Redesigning a Minibinder Against an ABM Domain Protein

The target was an ABM domain-containing protein from Chloroflexota, possibly a single domain of a longer chain. Its binding site was largely helical, with aromatic and aliphatic side chains lying among charged ones. The binder was a helical miniprotein of 69 residues. All structures and effects described here came from computer prediction, and none was confirmed by experiment.

Target sequence: MICYTTTFLAVPGFEKEVMTILREHVKQSKKEQGLIASQAYRSETEPRRFFVYHVFTDSADNDVRRATKFYGEYILASLHGMFDTESLLMDRYQPITEVDSRHLKTTGA

Starting binder sequence: SLEKKLDEVVKEWKKIEKDEKDAKKRVLKRHKLVLDFTDEIEEAYSDASKEEYADARDDQFEALNERLK

The binder's second helix lay along the target's Phe14, Ile21, Glu24 and Tyr74, while its third faced the target's Arg66, Lys69, Phe70 and Glu73. Each variant was made from, and compared with, the best design so far, called the parent sequence. Replacements were always in the binder.

The first variant had glutamine in place of Arg30, proline in place of Leu35 and serine in place of Arg57. On the target, Arg30 had hydrogen-bonded to the His80 backbone, Leu35 had touched Glu24, Gln28 and Tyr74, and Arg57 had paired with Glu32 and rested on Phe70. For binding, the combination was predicted to be very harmful, and no reliable complex emerged. Proline within a helix breaks backbone hydrogen bonding and was a likely cause, although both arginines were also gone.

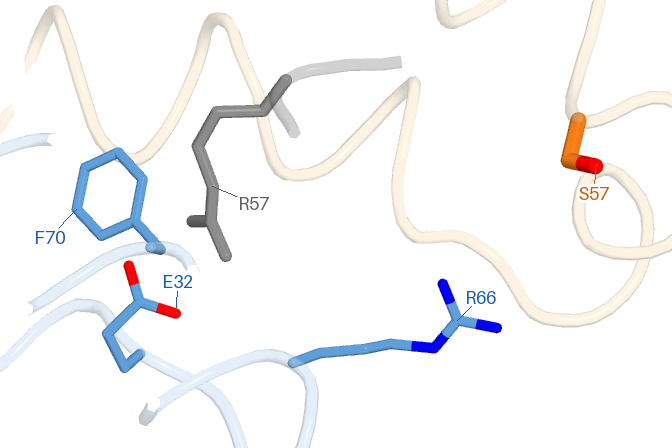
Serine in place of Arg57, overlaid on the parent's pose near Glu32, Arg66 and Phe70, with the old side chain gray, the new one orange and target residues blue. The close-ups each come from a single predicted structure, whose polar contacts are dashed; the text goes by what most predictions agree on, which may be fewer bonds.

The next variant had isoleucine in place of Ala23, proline in place of Arg30 and valine in place of Glu51. The old residues had touched the target's Phe14, His80 and Arg66, respectively, the last through a salt bridge. When these replacements were introduced, the model showed far looser binding and could not place the binder with confidence. A mid-helix proline was again suspect, but its effect was not separable from the others.

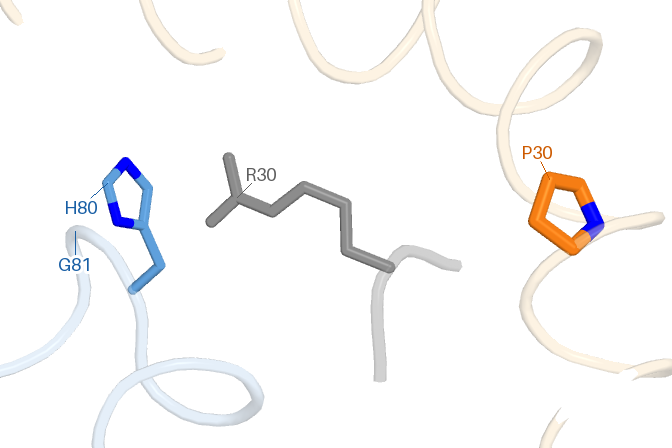
Proline in place of Arg30, overlaid on the parent's pose near target His80 and Gly81.

Lysine was then put in place of Arg57, the partner of target Glu32, and serine in place of Asp58, which had leaned on target Lys69. Per the model, binding moved upward, and this became the parent sequence. Lys57 kept the arginine's contacts, while Ser58 stayed against Lys69 and added a hydrogen bond to the target's Phe70 backbone. A small hydroxyl side chain may have suited this close approach of the helices.

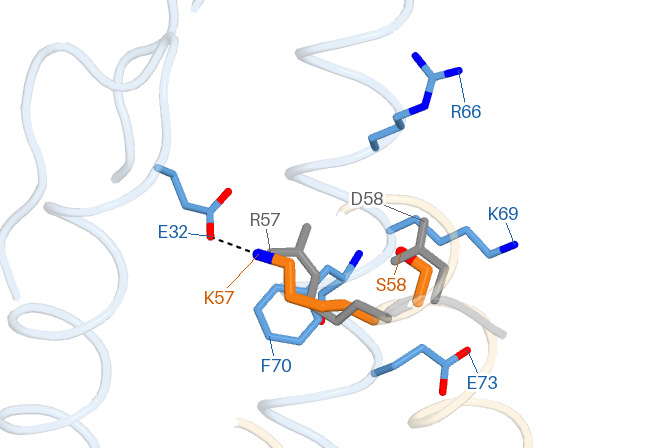
Lysine in place of Arg57 and serine in place of Asp58, with target Glu32, Lys69 and Phe70.

Phenylalanine was tried in place of Asn65, which had hydrogen-bonded to the target's Glu73 side chain and the backbone of Glu73 and Ala77, and had touched Leu76. With this replacement, the modelled binder appeared to bind much less tightly. The ring found no stable contact, and the binder's Trp13 and Val34 lost their hold on target His80 and Ala77. A bulky group unable to form those hydrogen bonds evidently fitted poorly.

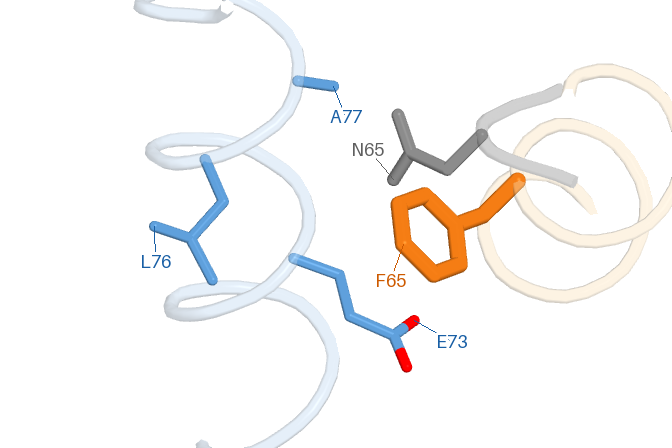
Phenylalanine in place of Asn65, with target Glu73, Leu76 and Ala77.

Another variant combined isoleucine in place of Leu35, glutamate in place of Lys50 and aspartate in place of Glu62. On the target, Leu35 had touched Glu24, Lys50 had touched Gln33, and Glu62 had paired with Lys69 while lying near Glu73. The set was predicted to be strongly detrimental. Ile35 and Glu50 kept their partners, but Asp62 lost its contacts, and the binder shifted, giving up packing against target Arg66. Aspartate may have been too short, though it was not tested alone.

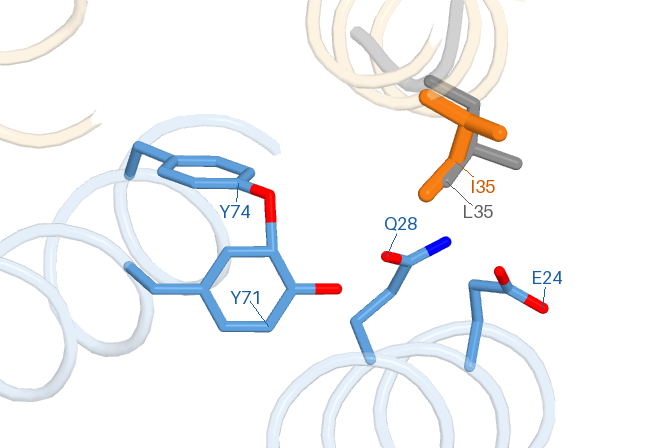
Isoleucine in place of Leu35, with target Glu24, Gln28 and Tyr74.

Asparagine was placed at position 31, where histidine had rested against target Ile21 and Glu24. On its introduction, predicted binding held about steady, and the parent sequence was retained. Asn31 reached only Ile21, suggesting that the histidine's contact with Glu24 had contributed little.

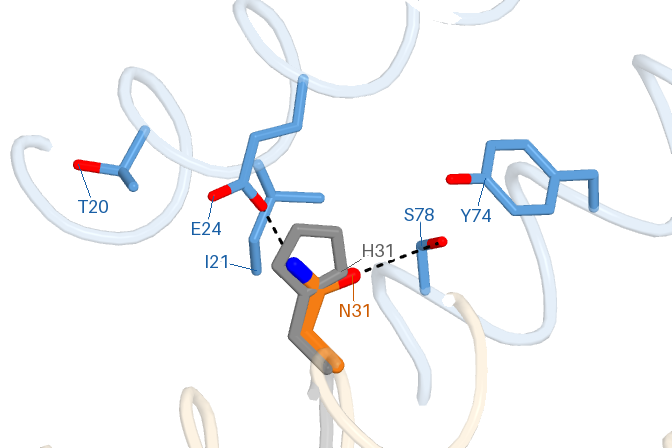
Asparagine in place of His31, with target Ile21, Glu24 and Ser78.

The following variant had proline in place of Ala23, phenylalanine in place of His31 and asparagine in place of Gln60. Ala23 had touched target Phe14, His31 had touched target Ile21 and Glu24, and Gln60 had made no lasting contact. Computed binding rose relative to the parent sequence, and all three replacements were carried forward. Pro23 still met Phe14 and sat near the start of its helix, where proline is readily tolerated. Phe31 added contact with target Ser78, while Asn60 stayed off the interface. Fuller packing by the ring was plausible, but the credit could not be divided.

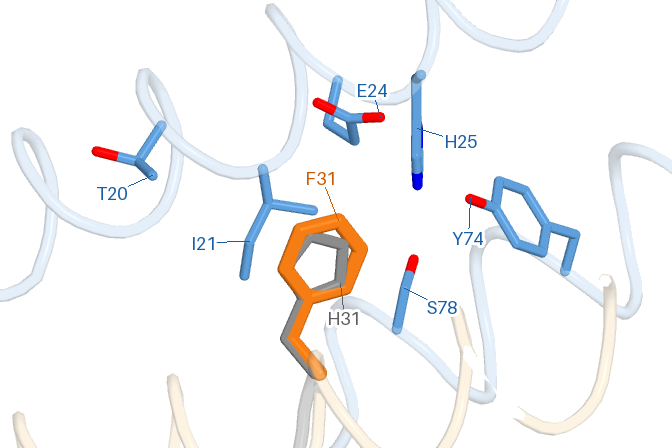
Phenylalanine in place of His31, with target Ile21, Glu24, Tyr74 and Ser78.

Leucine was next put in place of Phe31, isoleucine in place of Lys57 and tyrosine in place of Glu62. Phe31 had lain against target Ile21, Glu24 and Ser78, and the other two had formed salt bridges with target Glu32 and Lys69. So altered, the binder was expected to bind far less tightly, and its position became uncertain. Losing the ring and both charge pairs together may have been too much.

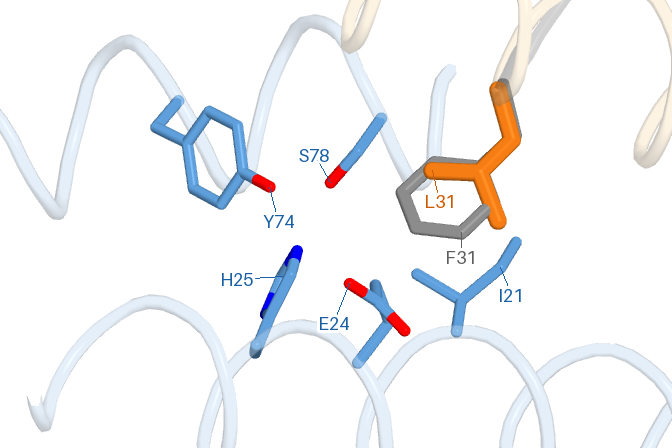
Leucine in place of Phe31, overlaid on the parent's pose near target Ile21, Glu24 and Ser78.

Tryptophan was tried in place of Thr38, which had only grazed target Tyr74. For binding, this was predicted to be beneficial, and the variant became the parent sequence. The indole reached the target's Gln28, Glu32, Phe70 and Tyr74. It probably filled space that threonine had left open, burying a broad ring against the target's aromatic side chains.

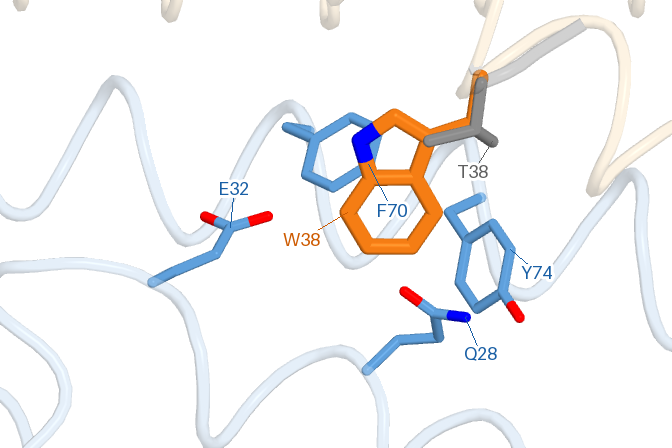
Tryptophan in place of Thr38, with target Gln28, Glu32, Phe70 and Tyr74.

A further variant had arginine in place of Phe31, phenylalanine in place of Asp55 and leucine in place of Lys57. Phe31 had adjoined target Ile21, while Asp55 and Lys57 had paired with target Arg66 and Glu32. Introducing these gave much looser predicted binding, with no dependable arrangement of the chains. A charge had entered a partly nonpolar patch and both salt bridges had been removed, any of which could have mattered.

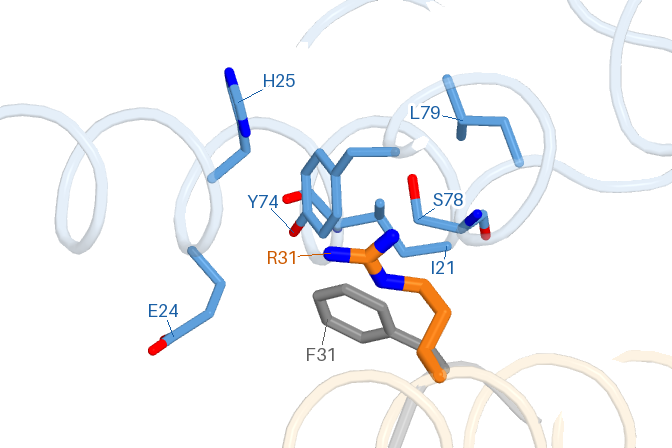
Arginine in place of Phe31, overlaid on the parent's pose near target Ile21, Glu24 and Tyr74.

Glutamine was put in place of Ser58, which in this parent hydrogen-bonded to the backbone of target Arg66 and Phe70. Per the model, binding moved downward. Gln58 still touched target Lys69 and Phe70 but made neither hydrogen bond, and new polar contacts elsewhere did not compensate. Its amide probably extended too far to reach the backbone as the hydroxyl had.

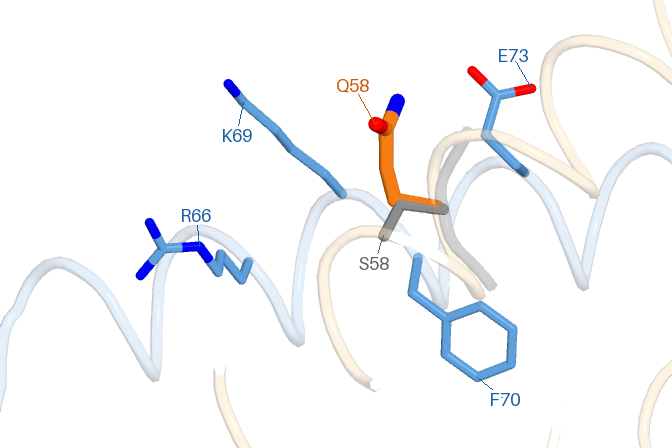
Glutamine in place of Ser58, with target Arg66, Lys69 and Phe70.

Isoleucine in place of Leu28 was combined with serine in place of Asp55 and glutamine in place of Asn65. On the target, Leu28 had touched Glu17 and Thr20, Asp55 had paired with Arg66, and Asn65 had hydrogen-bonded to Glu73 and Ala77. With these changes, the binder appeared in the model to bind far more weakly. Ile28 preserved its packing, but Ser55 lost Arg66 and Gln65 merely brushed the surface. The missing polar contacts were the likelier explanation.

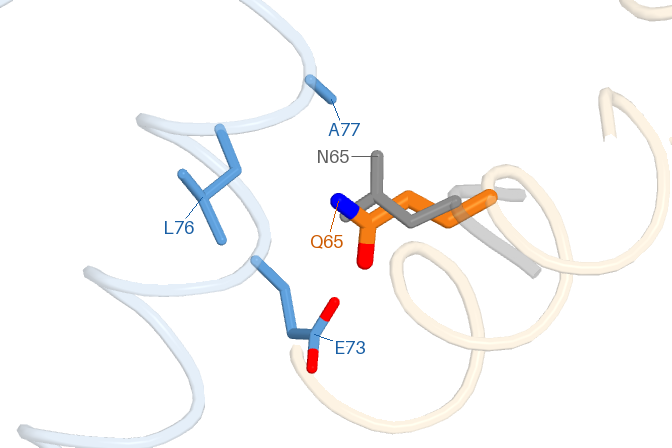
Glutamine in place of Asn65, with target Glu73, Leu76 and Ala77.

The next variant had arginine in place of Lys57, leucine in place of Glu62 and threonine in place of Asn65. The old residues had bonded to the target's Glu32, its Lys69, and its Glu73 and Ala77, respectively. The predicted effect on binding was harmful. Arg57 kept the salt bridge, whereas Leu62 could not pair with Lys69. Thr65 retained a hydrogen bond to the Glu73 side chain but none to the backbone, so either of the latter replacements could have been responsible.

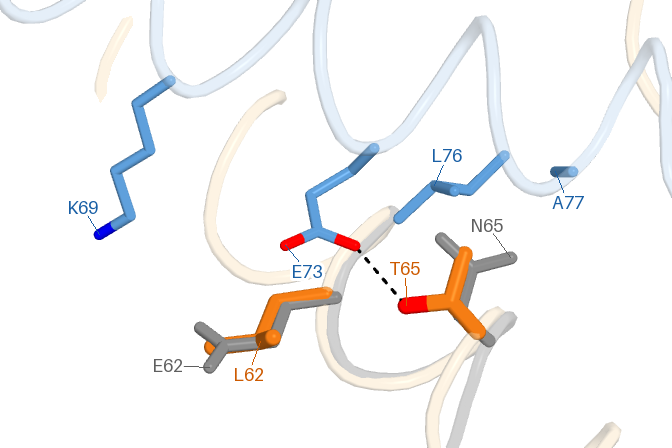
Threonine in place of Asn65 and leucine in place of Glu62, with target Lys69, Glu73 and Ala77.

Isoleucine was then put in place of Phe31, the neighbor of target Ile21, and tyrosine in place of Lys57, the partner of target Glu32. Once both were introduced, modelled binding loosened greatly, and no credible complex was found. The ring at 31 and the positive charge at 57 had again gone together, leaving their separate importance unresolved.

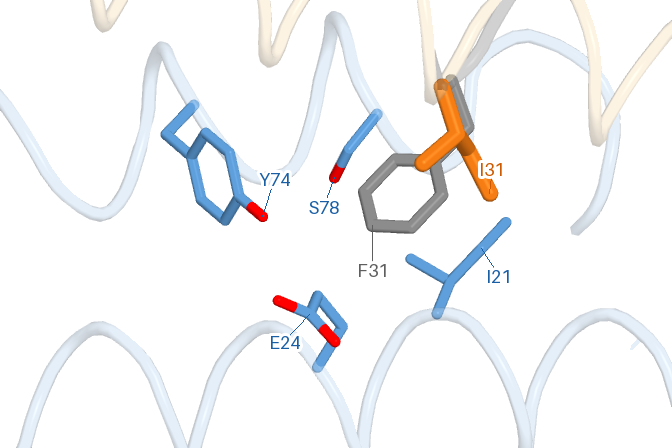
Isoleucine in place of Phe31, overlaid on the parent's pose near target Ile21, Glu24 and Ser78.

Arginine was also tested alone in place of Lys57, which had paired with target Glu32 and rested on Phe70. Computed binding moved upward, giving a new parent sequence. Arg57 had the same partners, so its own contacts did not explain the gain. Elsewhere, the binder's Trp38 reached target Tyr71 and its Leu35 reached Tyr74, while its Glu62 lost the salt bridge to Lys69. The result suggested that serine had driven the earlier gain with Lys57 and Ser58, and that Leu62, Thr65 or both had masked arginine's benefit.

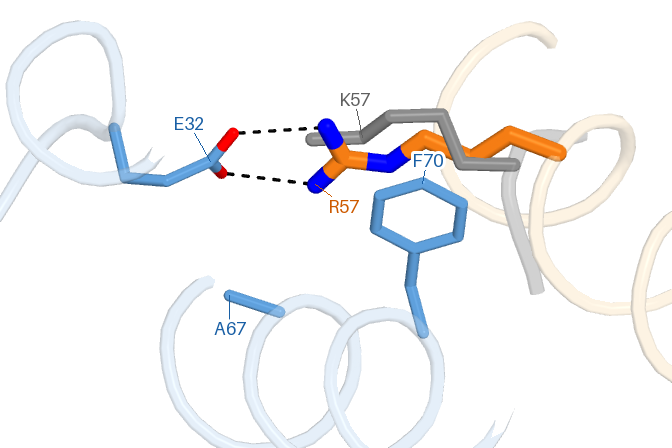
Arginine in place of Lys57, with target Glu32, Ala67 and Phe70.

Valine was tried in place of Asn65, still hydrogen-bonded to target Glu73 and Ala77. With valine, the binder was predicted to bind less tightly. Val65 fitted against target Glu73, Leu76 and Ala77 but offered no side-chain hydrogen bonds. Packing alone apparently could not substitute for the short amide.

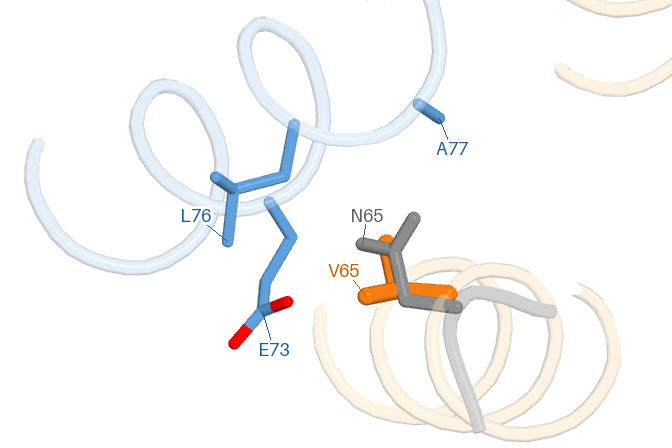
Valine in place of Asn65, with target Glu73, Leu76 and Ala77.

Another variant had valine in place of Phe31, asparagine in place of Glu62 and methionine in place of Leu68. On the target, Phe31 had covered Ile21, Glu24 and Ser78, Glu62 had touched Glu73, and Leu68 had just reached His80. The combination was computed to be severely harmful, leaving no trustworthy pose. Shrinking position 31 was a reasonable suspect, but asparagine had earlier matched histidine there, so size alone was an incomplete explanation.

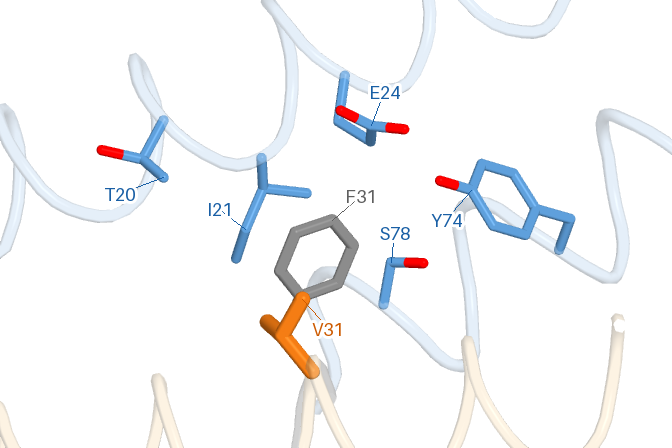
Valine in place of Phe31, overlaid on the parent's pose near target Ile21, Glu24 and Ser78.

Leucine was put in place of Phe61, which had nestled among target Phe70, Glu73, Tyr74 and Ala77. When it was introduced, the model showed much looser binding. Leu61 no longer reached Ala77, and the binder's Trp38 lost contact with target Tyr71. The smaller side chain probably underfilled this aromatic cluster.

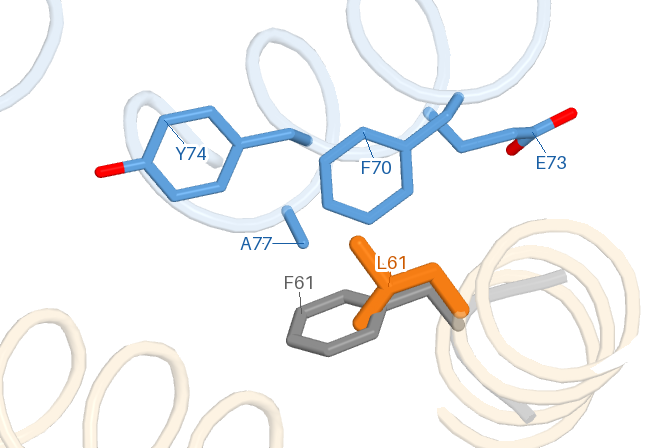
Leucine in place of Phe61, with target Phe70, Glu73, Tyr74 and Ala77.

Tyrosine was tried in place of the same Phe61, amid the same target residues. Per the model, binding declined, though less than with leucine. Tyr61 kept the ring's partners, but the binder's Ser58 lost its packing against target Phe70. The added hydroxyl may have crowded the site or been costly to bury.

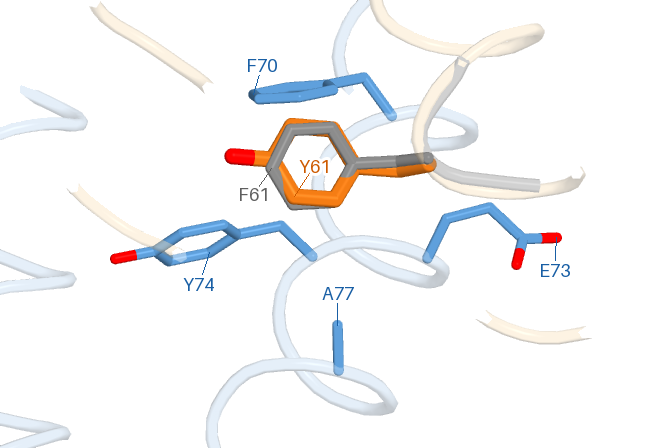
Tyrosine in place of Phe61, with target Phe70, Glu73, Tyr74 and Ala77.

The best design was therefore the parent sequence obtained on restoring Arg57. It differed from the start by Pro23, Phe31, Trp38, Ser58 and Asn60, and was predicted to bind far better, through a confidently modelled interface.

Final binder sequence: SLEKKLDEVVKEWKKIEKDEKDPKKRVLKRFKLVLDFWDEIEEAYSDASKEEYADARSDNFEALNERLK

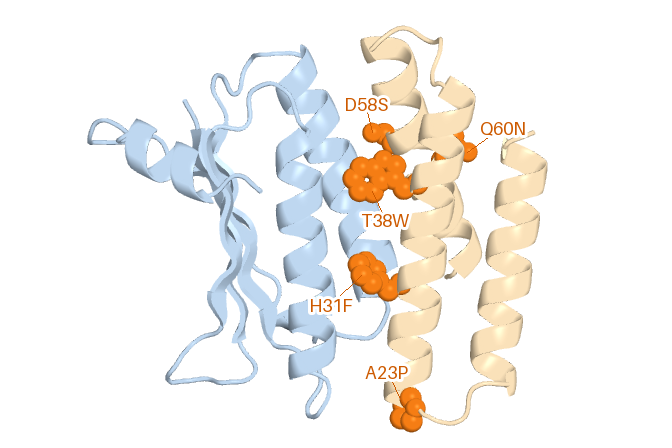
The final complex, with the target pale blue, the binder pale orange and side chains differing from the start shown as orange spheres.

Overall, the predictions favored aromatic packing around the target's Phe70 and Tyr74, supplied by tryptophan at binder position 38 and phenylalanine at 61. Phenylalanine at 31, against target Ile21, belonged to the best design, although its contribution was never isolated. Around these rings they favored short polar side chains able to bond to the target backbone, namely serine at 58 and asparagine at 65. Arginine was preferred to lysine at 57, opposite target Glu32, and Asp55 remained paired with target Arg66.

The predictions disfavored a smaller or hydroxylated side chain at 61, glutamine at 58 and nonpolar residues at 65. Less certainly, because the evidence came from combined replacements, they argued against mid-helix prolines, aliphatic or charged residues at 31, and removing the charges at 55 and 57.